# Side-chain swaps in a minibinder for ribosomal protein uL5

The target is the bacterial large ribosomal subunit protein uL5.

Target sequence: MERLKVEYKNKIVPALKKQFNMTSAMQVPRLEKITLSMCMKEAVTNSKIVGQAAEELTAIAGQKAVVTKAKKAISNFKLRQGLPIGCRVTLRGERMWTFLERFINIAVPRVRDFRGLPTRGFDGYGNYNMGLKEQIVFPEINYEKVAKVQGMNITICTSAKNDAEGKALLEALGMPFRK

Starting minibinder: GEPLTEDEMEVAMQFLVLNDDDDDDDRKGVNDPDSPVFEAGLVVMLMLPLGMSRRQARRRARRFLRLLRQ

A model of the two together, with the target as the first chain:
Amino acid sequence: MERLKVEYKNKIVPALKKQFNMTSAMQVPRLEKITLSMCMKEAVTNSKIVGQAAEELTAIAGQKAVVTKAKKAISNFKLRQGLPIGCRVTLRGERMWTFLERFINIAVPRVRDFRGLPTRGFDGYGNYNMGLKEQIVFPEINYEKVAKVQGMNITICTSAKNDAEGKALLEALGMPFRK
Amino acid sequence: GEPLTEDEMEVAMQFLVLNDDDDDDDRKGVNDPDSPVFEAGLVVMLMLPLGMSRRQARRRARRFLRLLRQ
Repeated sequence: MERLKVEYKNKIVPALKKQFNMTSAMQVPRLEKITLSMCMKEAVTNSKIVGQAAEELTAIAGQKAVVTKAKKAISNFKLRQGLPIGCRVTLRGERMWTFLERFINIAVPRVRDFRGLPTRGFDGYGNYNMGLKEQIVFPEINYEKVAKVQGMNITICTSAKNDAEGKALLEALGMPFRK
Repeated sequence: GEPLTEDEMEVAMQFLVLNDDDDDDDRKGVNDPDSPVFEAGLVVMLMLPLGMSRRQARRRARRFLRLLRQ
């Protein structure tokens, strides 16, 4: 069983229940999923790079990434239906918990000029969105083999009803938010 | 209004990659472009890297979503 999941169940749930005066442990916000994604503007002219990025994302996530294709043409961006535009992977359950621990304890400390995660990343619904400029902060990436340092997006979805509860959950799990 | 800049379109396209109609467990609609939660996430992703206000980001997000619907 994942260390962070055990800590959530044994320590974080009771603490949040008390902090927000909840009547049932079922009201305590949960992690629902974490989605990792990469979008490549160069995919318009070179679809091979989307496959390479999907392999990197698979290595980071520990689960096979899916290539996302344009569902219809968008003017001014040279997109056609079916054109690969990026890749994503959605993590749930044990893989989600394993990723989150590695993210907090290994990847985040390797971010250049890290000053804390911005609280503006909450969307008003208790979910958190952020971007990383460099995928090489993840230990799964062999930076000697990286053709291009690629940015990526991380979306953490929770069952929280609002940003206050969502932030409290993620902060208790170890997310280092900017004060 | 003004057309979306190349930087705004690039950021919005990054968020569109999350579109997953097959996600049966997406209860909040975080990955559903027709969901208000998706719009809220897009607003955040425009605000952070481009430094615009939430009000401006909301306006730009809605312009992008209108393009997507046509």

Every structure here is a computer model of the target with a binder, and every outcome is predicted from those models rather than measured.

## Step 1: V30F

What happens when Val30, in the binder's central loop, becomes an aromatic phenylalanine?

Result: The design ranks about level with the start, which remains the baseline. Val30 rests on the target's Cys157, and the ring also reaches Lys33 and Asn127. Elsewhere, binder Leu48 and Met52 lose contacts, which may offset the extra packing.

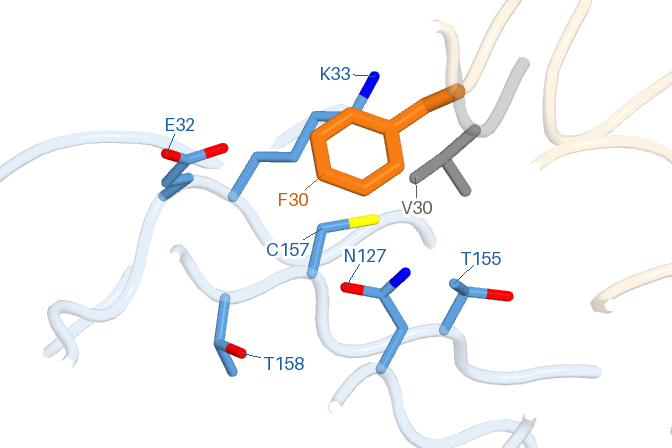
V30F beside target Lys33, Asn127 and Cys157, with the old side chain gray, the new one orange and target residues blue. The close-ups each come from a single predicted structure, whose polar contacts are dashed; a bond that most other predictions lack is treated as absent in the text.

## Step 2: A40N

How does a polar asparagine fare in place of Ala40, in the binder's second helix?

Result: Predicted binding is essentially unchanged, and the swap is dropped. Asparagine keeps alanine's packing against target Asp123 and Tyr125 and adds a hydrogen bond to the Asp123 backbone. An extra hydrogen bond need not be a net gain, since a polar group must shed water to form it.

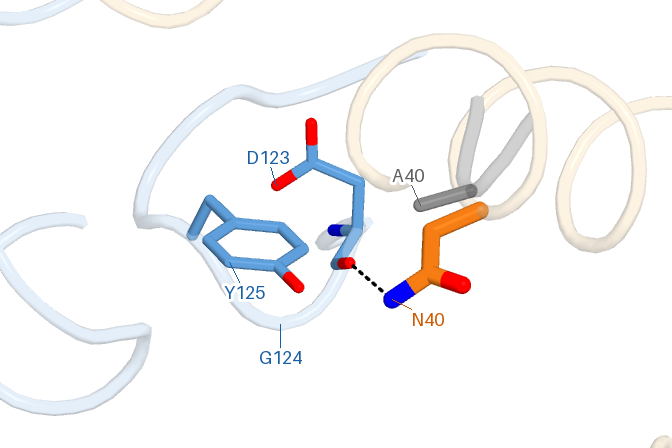
A40N with target Asp123, Gly124 and Tyr125.

## Step 3: D26A

What follows from trimming Asp26, in the loop's acidic stretch, to alanine?

Result: The variant is inferior by the score and is set aside. Asp26 has no consistent contact with the target, yet without it the model cannot place the binder with confidence. The contacts do not explain this, though an effect on the loop's shape or charge is possible.

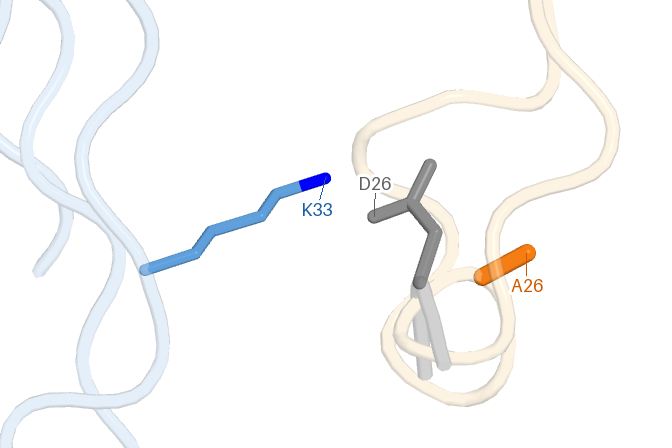
D26A with target Lys33.

## Step 4: N31D/L68K

Suppose loop residue Asn31 becomes acidic while Leu68, in the third helix, becomes basic. How does the design respond?

Result: It is less likely to bind, by the model, so the start stays the baseline. Asn31 only grazes target Lys33, and the Leu68 backbone hydrogen-bonds to target Lys72. The variant has no reliable docked position. A new lysine near Lys72 might be repelled, but neither swap is tested alone.

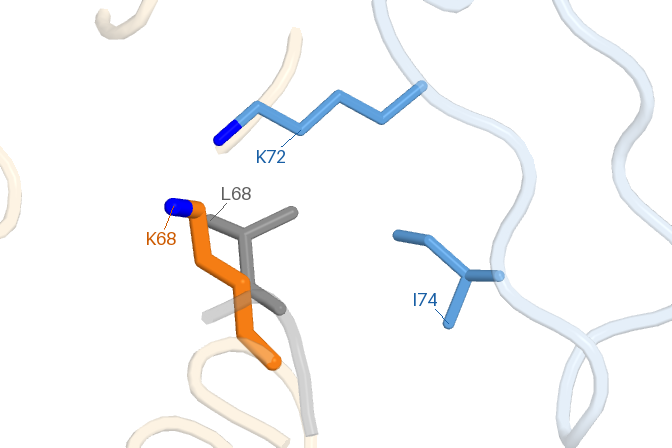
L68K with target Lys72 and Ile74.

## Step 5: D21E/V30I

What if two loop residues each gain a carbon, Asp21 becoming glutamate and Val30 isoleucine?

Result: The modelled interaction gets much stronger, and this design becomes the baseline. Asp21 has no lasting hold on the target. Glu21 forms salt bridges with target Lys33 and Arg92, packs against Arg88 and Thr90, and hydrogen-bonds to Thr90. Ile30 keeps the contact with Cys157 and adds Asn127.

A longer acid reaching a basic patch is an appealing explanation, but the swaps arrive together and share the credit.

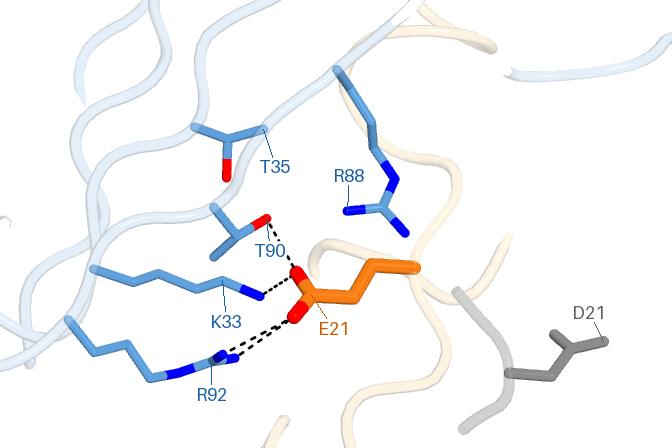
D21E with target Lys33, Arg88, Thr90 and Arg92, the old binder laid onto the new pose.

## Step 6: E21Q

Glutamine is about the size of glutamate but carries no charge. What does it do at binder position 21?

Result: The swap is predicted to impair binding, so Glu21 stays. Gln21 holds none of glutamate's contacts with target Lys33, Arg88, Thr90 and Arg92. Because length is preserved, the negative charge is probably what draws this side chain to the patch.

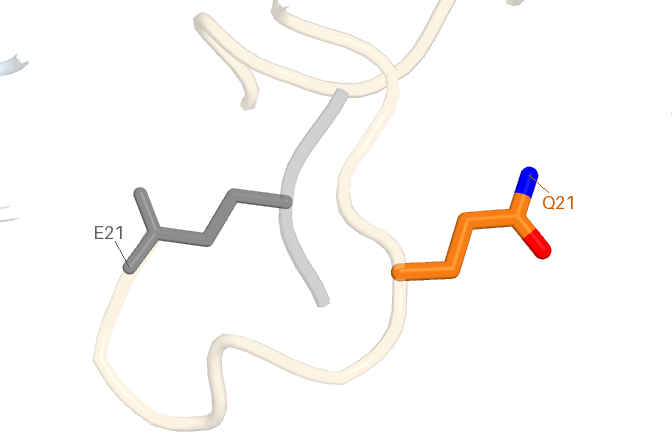
E21Q, with the old binder laid onto the new pose and no target residue near enough to draw.

## Step 7: M45Q

How does the second helix respond when Met45 gives way to a polar glutamine?

Result: This design ranks lower than the baseline, and Met45 is kept. Methionine lies against target Asn129 and Asn153, whereas glutamine touches only Asn129. Although these neighbors are polar, a flexible, nonpolar side chain seems to cover this part of the sheet better.

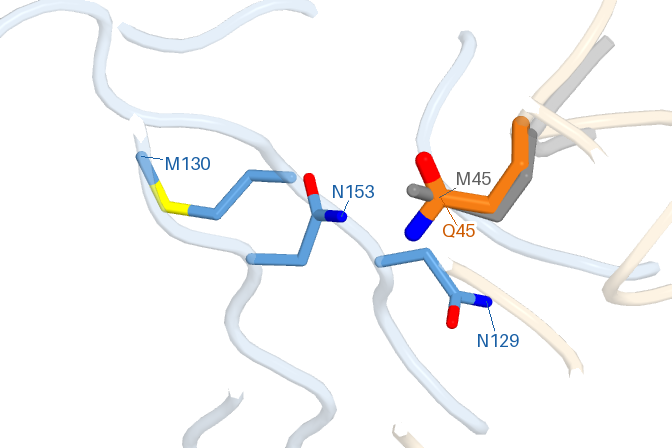
M45Q with target Asn129, Met130 and Asn153.

## Step 8: L18Q

And what does glutamine do in place of Leu18, in the binder's first helix?

Result: The design is superior by the score and takes over as the baseline. Leu18 packs across the target's strands, including Thr35, Ser37, Asn153 and Thr155. Gln18 touches fewer residues, but still rests on Thr35 and Ser37 and now hydrogen-bonds to Ser37 and Thr155.

Serine and threonine offer hydroxyl groups that an amide can pair with and leucine cannot. Such partners may be why glutamine suits position 18, while at position 45 it gains no hydrogen bond.

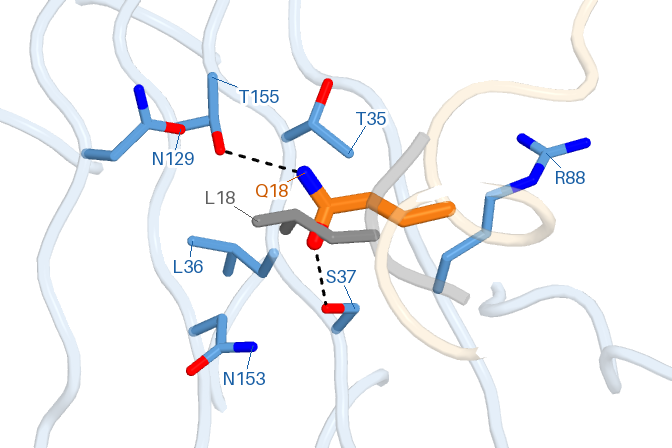
L18Q with target Thr35, Ser37, Asn153 and Thr155.

## Step 9: E21V/R54L

What comes of making two charged binder residues hydrophobic, Glu21 in the loop and Arg54 in the third helix?

Result: The modelled interaction gets much weaker, and both swaps are discarded. Val21 touches target Arg88 but gives up the salt bridges to Lys33 and Arg92 and the hydrogen bond to Thr90. Arg54 merely brushes target Arg120 and Phe122, and Leu54 makes no persistent contact. Losing the acid fits step 6, though R54L may contribute too.

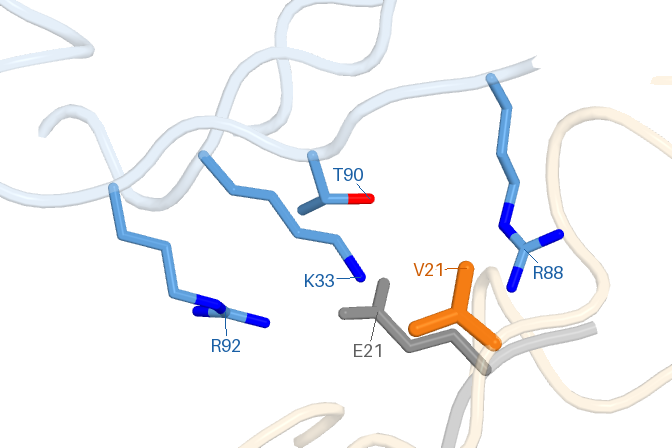
E21V with target Lys33, Arg88, Thr90 and Arg92.

## Step 10: D20A

What is the effect of alanine at Asp20, just past the first helix?

Result: The design ranks far lower, so Asp20 stays. Aspartate packs against target Lys71 and forms a salt bridge with it, while its backbone hydrogen-bonds to Arg88. Alanine hardly reaches Lys71, and the neighboring Glu21 also loses its salt bridge with Arg92. Asp20 thus appears both to bind the target and to position the loop.

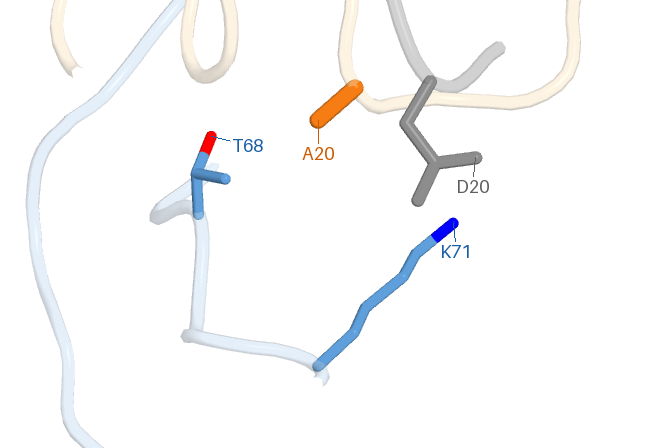
D20A with target Thr68 and Lys71.

## Step 11: D23W

Further along the loop, how does a bulky tryptophan compare with Asp23?

Result: By the model, the variant is less likely to bind, and the baseline holds. Asp23 forms salt bridges with target Lys33 and Arg92, while Trp23 settles on nothing. An aromatic ring can stack against basic side chains, but this patch seems to prefer an opposite charge.

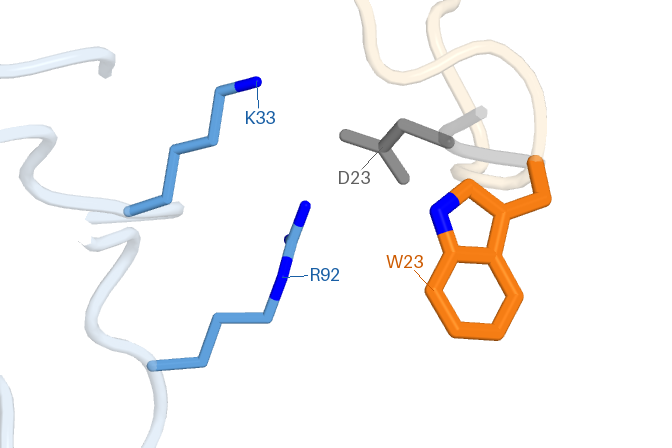
D23W with target Lys33 and Arg92.

## Step 12: K28M/I30L

What happens in the loop when Lys28 becomes methionine and Ile30 becomes leucine?

Result: The pair is predicted to impair binding severely and is not kept. Lys28 hydrogen-bonds to target Asn127 and to the backbone of Tyr125, Thr158 and Ala160. Methionine has no amino group to donate these bonds and lies against Glu32 and Cys157 instead. Leu30 keeps only faint contact with Asn127 and Cys157. The lost lysine network is the likelier cause, but the swaps are not separated.

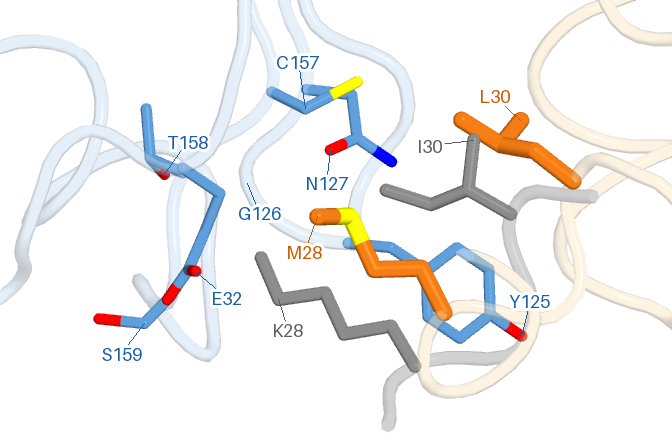
K28M/I30L with target Glu32, Tyr125, Asn127, Cys157 and Thr158.

## Step 13: E21D

With Ile30 and Gln18 in place, what does returning binder Glu21 to aspartate do?

Result: The score hardly moves, and the baseline keeps Glu21. The shorter acid leaves target Lys33, Thr90 and Arg92 and forms a salt bridge with Arg88. Meanwhile, binder Asp24 takes over from Asp23 in pairing with Lys33 and Arg92.

The loop can apparently redistribute its acids, so charge seems to matter more than length in this design. That also cautions against crediting step 5 to glutamate alone.

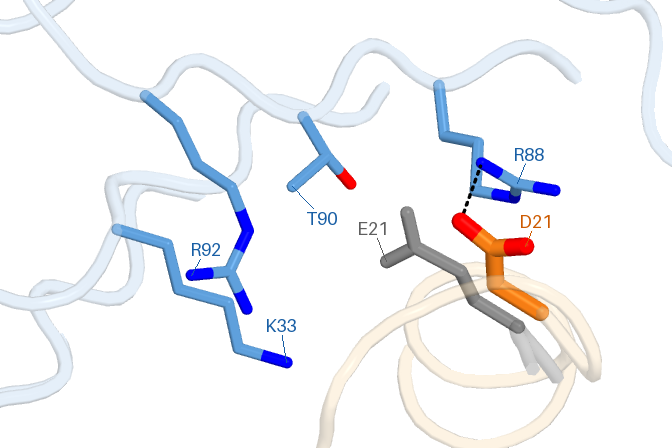
E21D with target Lys33, Arg88, Thr90 and Arg92.

## Step 14: P49K

How does lysine fare in place of Pro49, in the second helix?

Result: The swap is predicted to improve binding and joins the baseline. Pro49 makes no regular contact with the target, whereas Lys49 reaches Asn153 with a hydrogen bond. Binder Met13 also gains packing against target Ile85. The new bond may explain the gain, and removing a proline may also steady the helix.

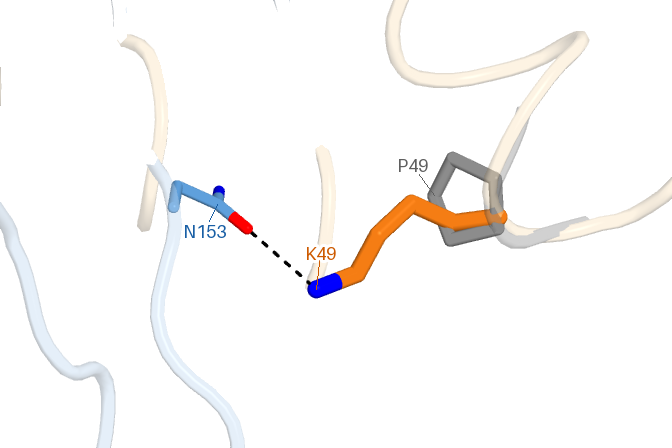
P49K with target Asn153.

## Step 15: A12I

What does a larger, branched isoleucine do at Ala12, in the first helix?

Result: The design is about as likely to bind as before, by the model, and Ala12 stays. Neither side chain engages the target. Nearby binder residues, including Gln14 and Val17, trade some contacts for others with no apparent net effect.

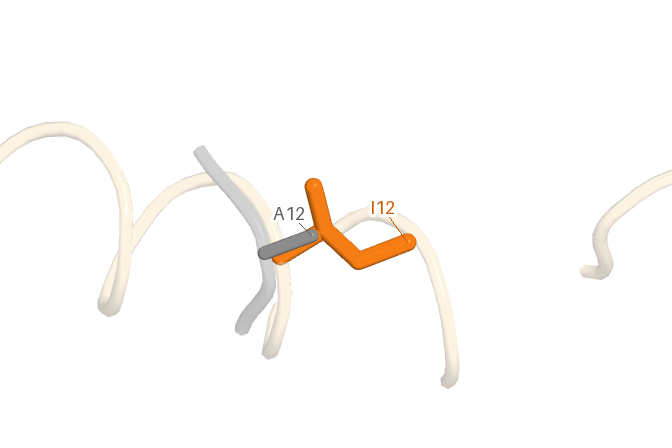
A12I, with no target residue near enough to draw.

## Step 16: Q18L/E21D

What if binder positions 18 and 21 both return to their starting residues, leucine and aspartate?

Result: The variant is far inferior by the score, leaving the baseline as it is. Leu18 loses glutamine's hydrogen bonds to target Ser37 and Thr155 and only skims Arg88. Asp21 retains none of glutamate's contacts with Arg88, Thr90 and Arg92.

Aspartate is tolerated in step 13, where Gln18 is present. One reading is that Gln18 holds this segment close enough for a short acid to reach the target, although the two backgrounds also differ at position 49.

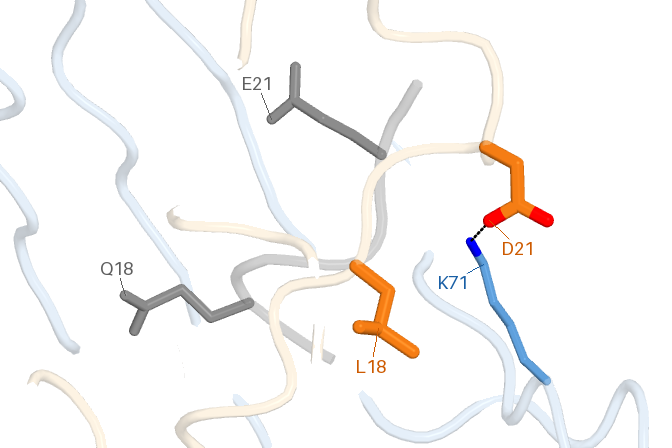
Q18L/E21D with target Lys71, the old binder laid onto the new pose.

## The resulting design

The best design is the baseline from step 14, carrying L18Q/D21E/V30I/P49K. It ranks far higher than the start, and its interface is predicted with confidence.

Final sequence: GEPLTEDEMEVAMQFLVQNDEDDDDDRKGINDPDSPVFEAGLVVMLMLKLGMSRRQARRRARRFLRLLRQ

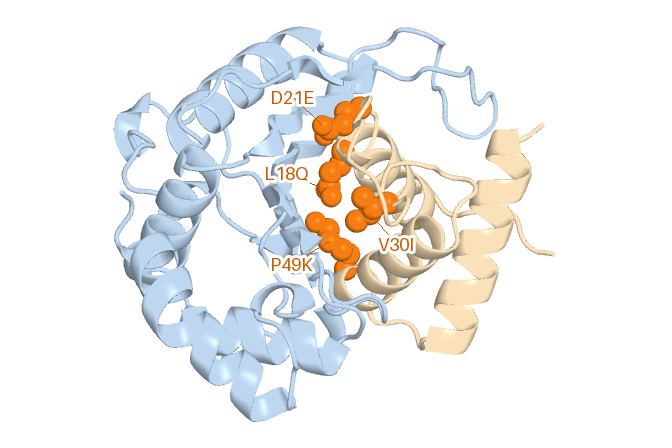
The whole final complex, with the target pale blue, the binder pale orange and side chains that differ from the start as orange spheres.

## What uL5 wants from a binder

The predictions favor an acidic loop facing the target's basic residues. Binder Asp20 pairs with Lys71, Glu21 with Arg88 and Arg92, and Asp23 with Lys33 and Arg92. Aspartate can serve at position 21, but does so only in a design that also has Gln18.

Against the target's strands, the models prefer glutamine at binder position 18 for hydrogen bonds to Ser37 and Thr155, methionine at 45 for packing, and lysine at 49 to reach Asn153. They also favor keeping Lys28, which bonds to the target's backbone, together with Ile30 on Cys157, though the evidence for both comes from paired swaps. Binder Met9, Met13 and Val17 cover a hydrophobic patch around target Ile74, Phe77, Leu79 and Ile85, but no swap tests them.

The main thing to avoid, by these predictions, is removing the charge at binder position 20, 21 or 23, or even at Asp26, which has no steady partner. Glutamine at 45 is also disfavored, and the larger side chains of A12I, V30F and A40N bring no predicted gain.